Q: The target is the ribosome-associated translation inhibitor RaiA from Candidatus Doudnabacteria.

Target sequence: MKIAIKGTNLQLTSSIKQYVEEKVGNLDKYLKHVIEAKVELEKDRHHHTGDVMRAEVMLVLGSKILRADASSEDIFASVDLVIPKLKEQISKFKDKRETLKRRGARSAKKKF

Starting nanobody, numbered sequentially: QVQLQESGGGLVQAGGSLRLSCKASGILVSLYTMTWYRQAPGKERELVALISVSGKPQTVDSVKGRFTISRDNVQNTVYLEMNNLKPEDTAVYYCNARRKGRPPQYWGQGTQVTVSS

A model of the two together, with the target as the first chain:
């Protein structure tokens, strides 16, 4: 999968880029045919303490987008926290796709 | 030299409880983001819970309401209280420490948790 990383109010070090590529890249095991993962790593401009580090990931599947974000005090932790949220979105998408395939197959049999 | 020592694992019946401990030496747990991971056989290591430098806990949705992470700065120890355990919680549980702005730096050896049905 192609991974595009954007930093907002935050330096993209090689260490964070490598970590994102590893964690997001591993999602290939759970969902095939992802065109691109768009990742935004952001530091809050207005707050100096608390959950000021946000990681957002969008998985692009043609016309469909699966998206999650997570915030914490540390950008590496935010990347860790967003991954299980994406896995949940992937699971919901796969379940919905399986249901639609079963309905479509039944309709086709009726029509001949 | 930095060491993280997990303890408190074992065999427990479904619905039971365990408390895992992660005692640190060579670092102060109050200066690190402390994280629990778990790895079931044949699966990749996955995040369970973390506690930030400020002491704020965060847990993944799959264990929300059942698992609680906490920190004792005096004993230099991090805990994972696990309640209402299920067979799918069976794994080796690892403690990890990282400084802000760094990937995982230090790992424990792990403690086995086995939940029988």
């Amino acid at each position: 999968m192609k991974i595009a990383i954007k930093g907002t109010n935050l330096q993209l070090t090689s260490s964070i880029k490598q970590y994102v590529e590893e964690k997001v890249g591993n999602l290939d095991k759970y969902l095939k045919h992802v065109i691109e993962a768009k990742v935004e790593l952001e530091k809050d401009r207005h707050h100096h303490t608390g959950d000021v580090m946000r990681a957002e990931v969008m998985l692009v599947l043609g016309s469909k987008i699966l998206r999650a974000d997570a915030s914490s005090e540390d950008i590496f932790a935010s990347v860790d926290l967003v991954i299980p949220k994406l896995k949940e979105q992937i699971s919901k998408f796969k379940d919905k796709r399986e249901t639609l395939k079963r309905r479509g197959a039944r309709s086709a049999k009726k029509k001949f | 030299q930095v060491q993280l020592q997990e303890s408190g694992g074992g065999l427990v019946q479904a619905g039971g409880s365990l408390r895992l401990s992660c005692k640190a030496s060579g670092i102060l747990v109050s200066l690190y983001t402390m994280t629990w991971y778990r790895q079931a056989p044949g699966k990749e290591r996955e995040l369970v819970a973390l506690i930030s430098v400020s002491g704020k806990p965060q847990t993944v949705d799959s264990v929300k309401g059942r698992f609680t992470i906490s920190r004792d700065n005096v004993q230099n120890t991090v805990y994972l209280e696990m309640n209402n355990l299920k067979p799918e919680d069976t794994a080796v549980y690892y403690c990890n420490a990282r400084r802000k702005g760094r990937p995982p730096q230090y790992w424990g050896q792990g403690t086995q948790v086995t939940v029988s049905s």

A: All structures and outcomes here are computed predictions, untested by experiment.

Q: In the first trial, do Leu50Trp, Ser52Thr and Ser54Pro make the nanobody a better binder?

A: No, a far worse one is predicted. In the starting design, our reference, these CDR2 residues hold two spots: Leu50 rests against the target's helical Leu81, and both serines hydrogen-bond to its loop residue Glu73. The variant has no reliable pose. Tryptophan may crowd the interface, and proline lacks both serine's hydroxyl and its backbone NH.

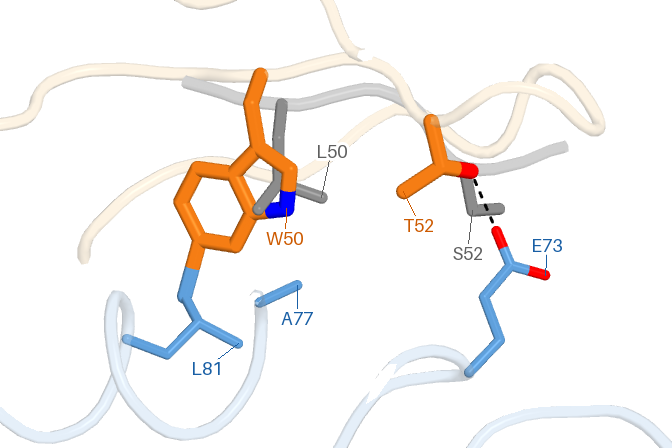
Leu50Trp and Ser52Thr near target Glu73, Ala77 and Leu81, with old side chains gray, new ones orange and target residues blue. Throughout, dashed lines are the polar contacts of just the one model drawn; the text follows the consensus of the predictions, so the two can differ.

Q: Evaluate Ser54Gly alone against the reference.

A: It probably underperforms. Ser54 bonds to the target's Glu73 through both backbone and side chain, whereas glycine only grazes it. The binder's Val53 gains a backbone bond there, but that apparently cannot replace a hydroxyl well suited to a carboxylate.

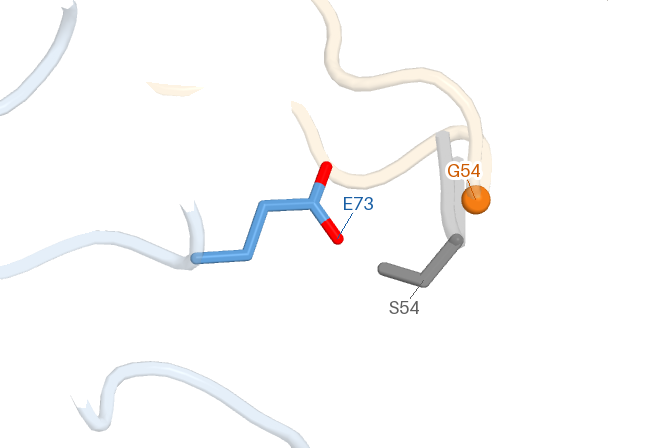
Ser54Gly beside target Glu73.

Q: True or false: Lys100Gln, Gly101Asn and Arg102Glu in CDR3 weaken binding.

A: False, predicted binding is stronger, and this becomes the reference. Gln100 still lies against the target's Asp74 and adds a hydrogen bond to its Glu73 backbone. Asn101 keeps glycine's backbone bond to Asp74, packs against it and bonds to the target's Ile75 backbone. Position 102 stays peripheral. The added polar contacts plausibly help, though no single mutation can be credited.

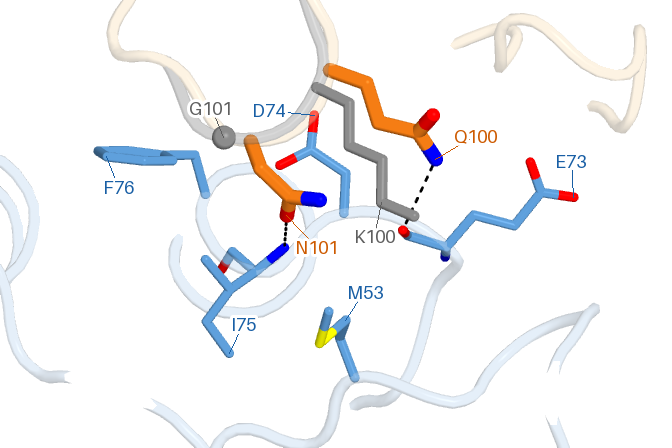
Gly101Asn and Lys100Gln near target Glu73, Asp74 and Ile75.

Q: Do Leu50Val, Gln58Leu and Arg98Phe improve the binder?

A: No, it is predicted to be far worse, with no dependable pose. In the reference, Arg98 of CDR3 forms salt bridges with the target's Asp74 and Asp80, and Gln58 of CDR2 bonds to the backbone of its strand residue Ser71. Neither replacement can do that, and valine shortens the reach toward target Leu81.

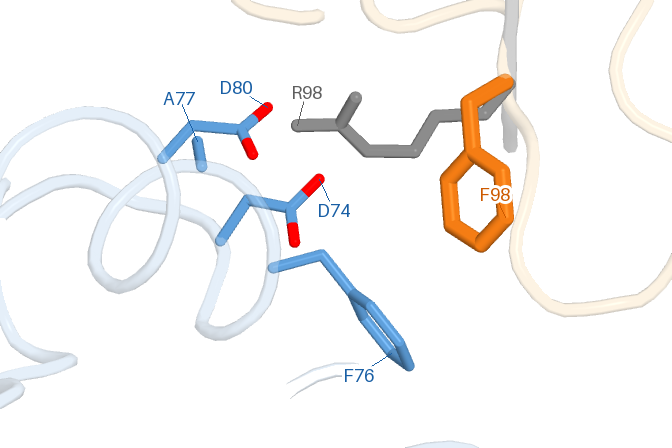
Arg98Phe, laid onto the earlier design's pose, near target Asp74, Phe76 and Asp80.

Q: How do Arg98Thr, Asn101Asp and Pro103Leu compare with the reference?

A: They probably fall far below it, and no convincing complex emerges. Arg98's salt bridges become impossible, a negative charge replaces the asparagine beside the target's Asp74, and the proline lying against its Ser15 and Phe76 is gone. Charge mismatch is a plausible cause.

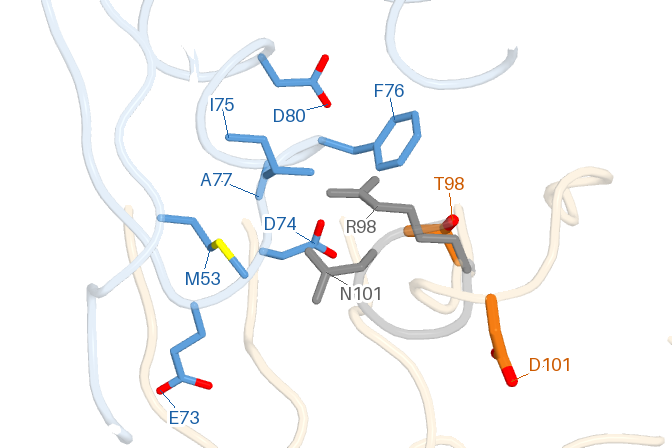
Asn101Asp and Arg98Thr, laid onto the earlier design's pose, near target Asp74, Ile75 and Asp80.

Q: True or false: Ser52Thr alone weakens binding.

A: False; predicted binding barely shifts, and serine stays. Threonine keeps the hydrogen bond to the target's Glu73 and adds some packing. That suggests the other mutations drove the first trial's loss.

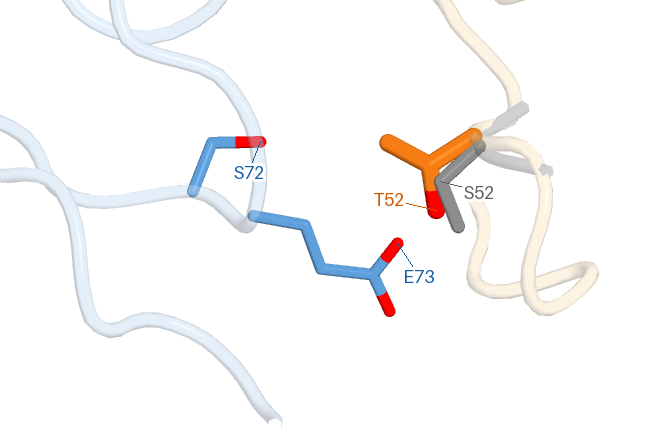
Ser52Thr near target Ser72 and Glu73.

Q: Does Pro104Gln in CDR3 make a better binder?

A: Yes, by prediction, and it becomes the reference. Proline rests against the target's helical Tyr19, while glutamine makes no lasting contact. Elsewhere, Arg98 gains a hydrogen bond to Tyr19 but loses its salt bridge to target Asp74, and Ser54 gains a backbone bond to target Glu73 as Ser52 loses its own hydrogen bond. Removing proline may let the loop settle differently; these trades don't clearly explain the gain.

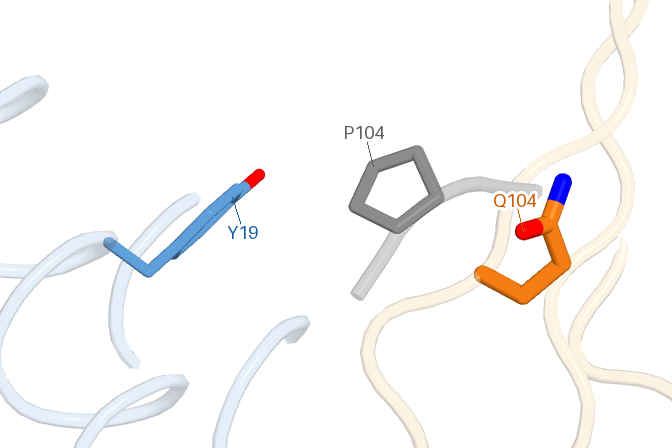
Pro104Gln beside target Tyr19.

Q: Evaluate Ser52Arg, Lys56Gln and Glu102Ile.

A: They probably underperform the reference by a wide margin. Arg52 takes over Lys56's salt bridge with the target's loop residue Asp51, while Gln56 loses touch and Ile102 stays peripheral. Ser54 also loses both bonds to target Glu73, so the long arginine may be unsettling CDR2.

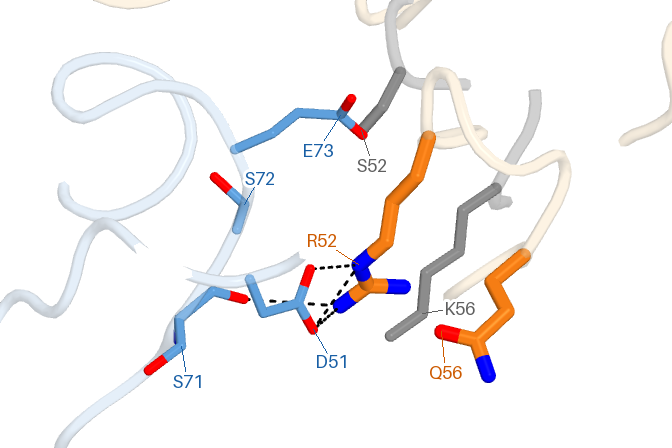
Ser52Arg and Lys56Gln near target Asp51, Ser71 and Glu73.

Q: True or false: Val53Ile, Ser54Glu and Pro103Ile weaken binding.

A: True, predicted binding is much weaker. Ile53 gains contact with the target's Glu73, and Ile103 covers its Ser15 and Phe76 as proline does. But Glu54 gives up serine's bonds to Glu73, and Arg98 loses its salt bridge to target Asp80. An acid facing an acidic loop is a likely culprit.

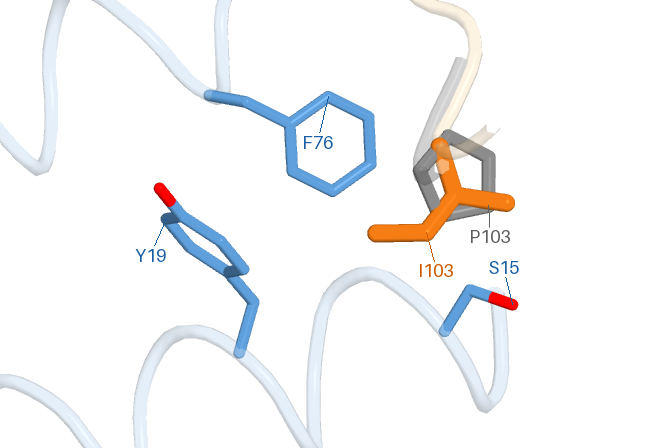
Pro103Ile near target Ser15, Tyr19 and Phe76.

Q: Do Ser52Arg, Ser54Asp and Asn101Asp make a better binder?

A: No, a far worse one is expected. Arg52 pairs with the target's Asp51, but Asp54 puts negative charge next to its Glu73, and Asp101 loses asparagine's whole hold on its Asp74 and Ile75. Repulsion from that loop could explain both losses.

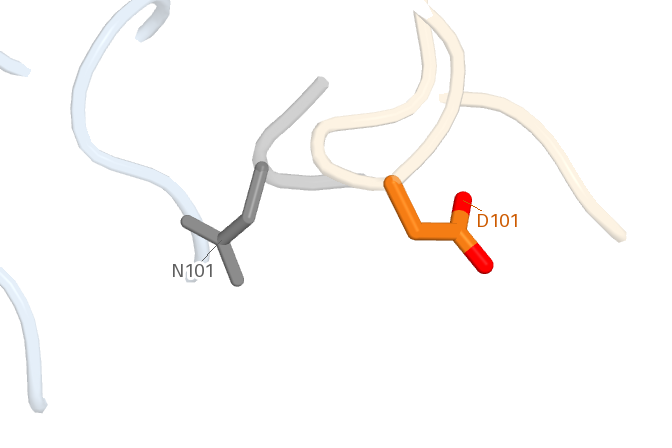
Asn101Asp, with the old binder laid onto the new pose and no target residue close enough to draw.

Q: Evaluate Ser52Arg, Arg98Tyr and Pro103Tyr against the reference.

A: They probably do far worse, with no trustworthy pose. Tyrosine cannot reproduce Arg98's salt bridge to the target's Asp80, and all three replacements are bulky, so crowding around its Glu73 and Phe76 is possible.

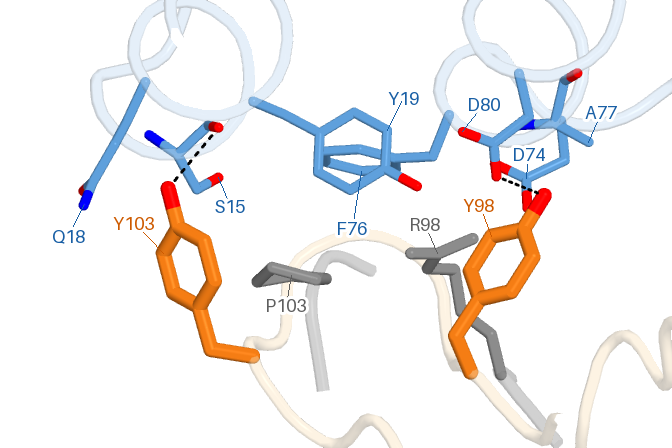
Arg98Tyr and Pro103Tyr near target Ser15, Tyr19, Phe76 and Asp80.

Q: True or false: Leu50Tyr, Arg98Tyr and Asn101Thr weaken binding.

A: True, far weaker binding is predicted, and the pose is again uncertain. The charge facing the target's Asp80 disappears, as does the amide beside its Asp74 and Ile75, while a ring replaces the leucine against its Leu81. Their separate effects are unknown.

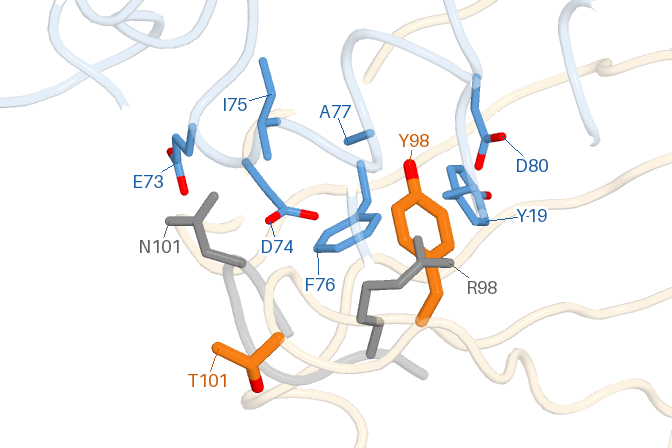
Arg98Tyr and Asn101Thr near target Asp74, Ile75 and Asp80.

Q: Does Ser54Lys improve the binder?

A: No, it is predicted to be worse. Despite its positive charge, lysine merely lies against the target's Glu73, without a salt bridge or either of serine's bonds. Ser52 regains a bond there, but position 54 seems to need a short hydrogen-bond donor more than an opposite charge.

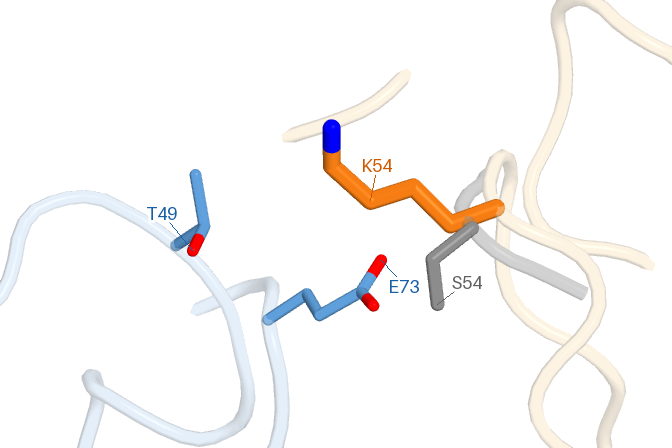
Ser54Lys near target Thr49 and Glu73.

Q: How do Leu50Arg, Ser52Val and Lys56His compare with the reference?

A: They probably trail it badly, with no credible pose. Arginine brings charge to the hydrophobic contact with the target's Leu81, valine has no hydroxyl for its Glu73, and mostly neutral histidine is a poor substitute in the salt bridge to its Asp51.

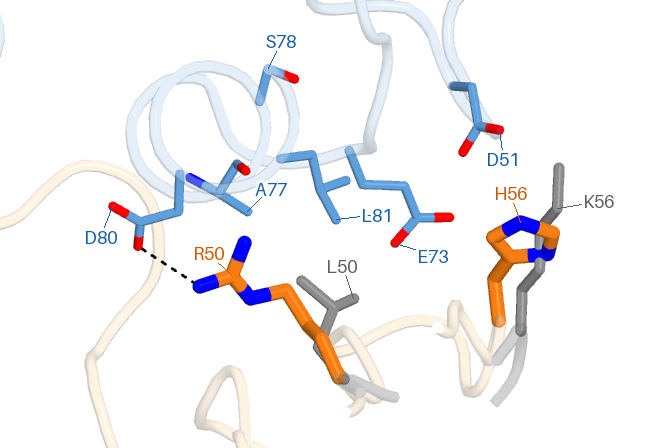
Leu50Arg and Lys56His near target Asp51, Glu73 and Leu81.

Q: True or false: Ser54Asp, Arg98Lys and Gln100Arg weaken binding.

A: True, and the predicted drop is large. Asp54 and Arg100 only brush the target's Glu73, where serine and glutamine form hydrogen bonds. Lys98 still touches target Phe76 but loses arginine's links to Tyr19 and Asp80, suggesting that positive charge alone does not secure them.

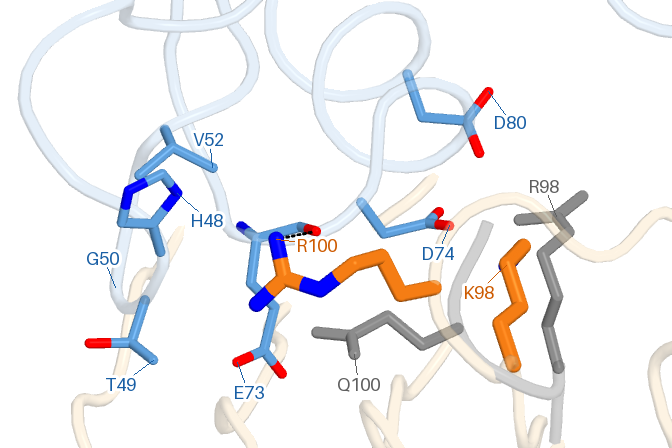
Arg98Lys and Gln100Arg near target Glu73, Asp74 and Asp80.

Q: Do Ser54Tyr, Arg98Leu and Glu102Leu make a better binder?

A: No, the prediction is far worse. Tyr54 leans on the target's Glu73 and Leu98 on its Tyr19 and Phe76, while Leu102 remains marginal. This packing apparently cannot repay the lost hydrogen bonds and the salt bridge to target Asp80.

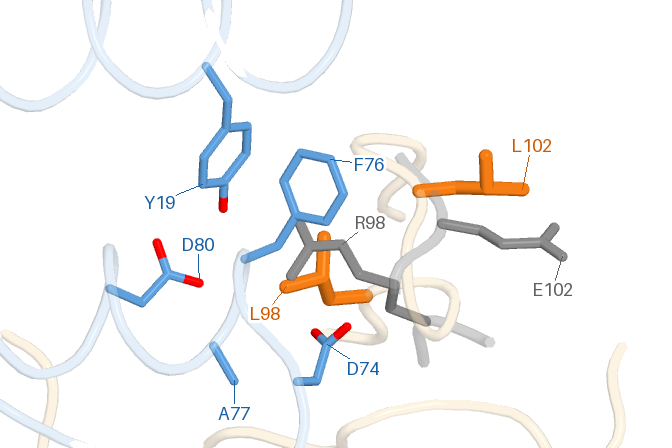
Arg98Leu and Glu102Leu near target Tyr19, Phe76 and Asp80.

Q: Evaluate Gln100Leu, Asn101Met and Gln105Leu.

A: They probably underperform the reference. Leu100 replaces hydrogen bonds to the target's Glu73 with packing. Met101 keeps the backbone bond to target Asp74 and reaches Met53, but loses the bond to Ile75. Leu105 gives up a faint contact with target Tyr19. The acidic loop seems to prefer polar partners.

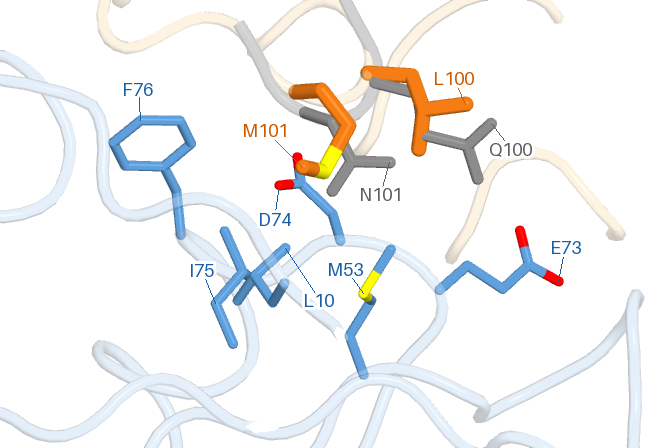
Asn101Met and Gln100Leu near target Met53, Glu73, Asp74 and Ile75.

Q: True or false: Leu31Gly, Asn101His and Gln105Lys weaken binding.

A: False, predicted binding strengthens, making this the reference. His101 trades the bond to the target's Ile75 for a side-chain bond to its Asp74. Lys105 in CDR3 packs against and bonds to target Tyr19 and forms a salt bridge with Asp80, despite the nearby positive charge of target Lys23. Arg98 gives up Tyr19 and Asp80 to pair with Asp74. Giving each aspartate its own positive partner may help, but no mutation is isolated, including Leu31Gly in CDR1, where neither residue makes steady contact.

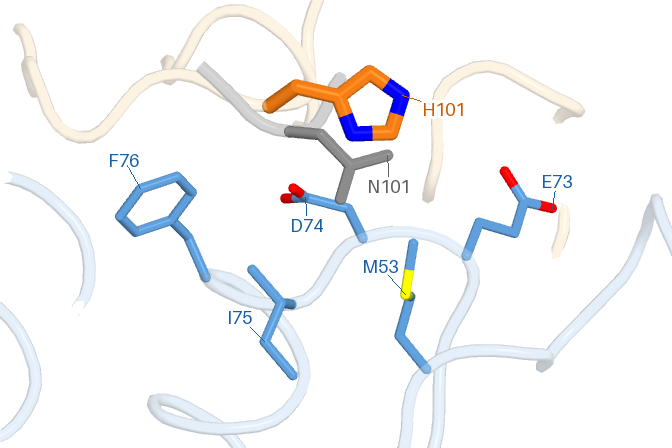
Asn101His near target Glu73, Asp74 and Ile75.

Q: Does Leu50Tyr alone make a better binder?

A: No, a worse one is predicted. Tyrosine keeps the contact with the target's Leu81 and adds its Ala77, so the contacts don't explain the loss. The ring may simply fit less comfortably.

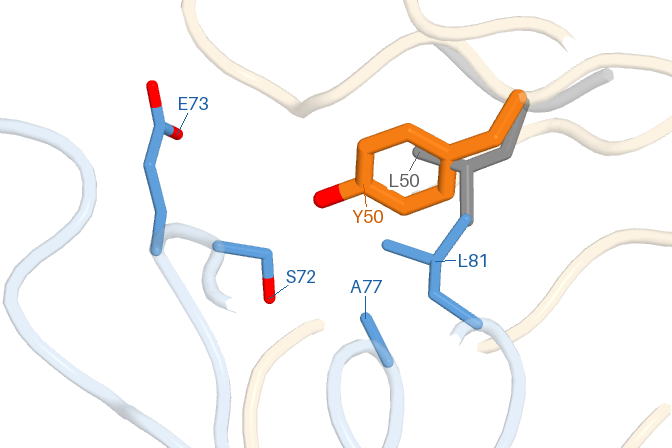
Leu50Tyr near target Ala77 and Leu81.

Q: Which design is best overall?

A: The one carrying Leu31Gly, Lys100Gln, Gly101His, Arg102Glu, Pro104Gln and Gln105Lys. It is predicted to bind far better than the start, with a confidently modelled interface.

Final sequence: QVQLQESGGGLVQAGGSLRLSCKASGILVSGYTMTWYRQAPGKERELVALISVSGKPQTVDSVKGRFTISRDNVQNTVYLEMNNLKPEDTAVYYCNARRQHEPQKYWGQGTQVTVSS

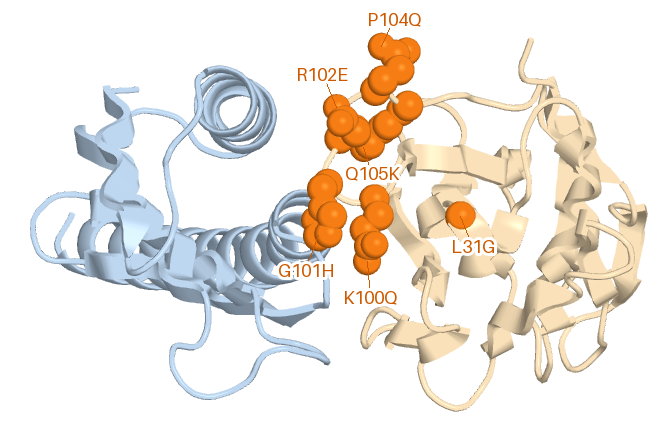
The final complex, with the target pale blue, the binder pale orange and side chains that differ from the start as orange spheres.

Q: What does this target want from a binder?

A: The predictions favor hydrogen-bond donors and well-placed positive charges against its acidic residues. On the binder, that means small hydroxyl side chains at 52 and 54 for target Glu73, Lys56 for target Asp51, and Arg98 with polar residues at 100 and 101 for target Asp74. Lys105 serves target Asp80 and Tyr19, and glutamine is favored over proline at 104.

Hydrophobic contact is localized: the binder's Leu47 and Leu50 meet target Leu81, as does Gln58, which also bonds to the target's Ser71 backbone. The binder's Pro103 lies against target Tyr19 and Phe76.

The predictions disfavor replacing Ser54 or putting an aromatic ring at 50. On evidence from combined mutations only, they also argue against replacing Arg98, arginine at 52, acids at 54 or 101, and trading polar contacts with the acidic loop for hydrophobic bulk.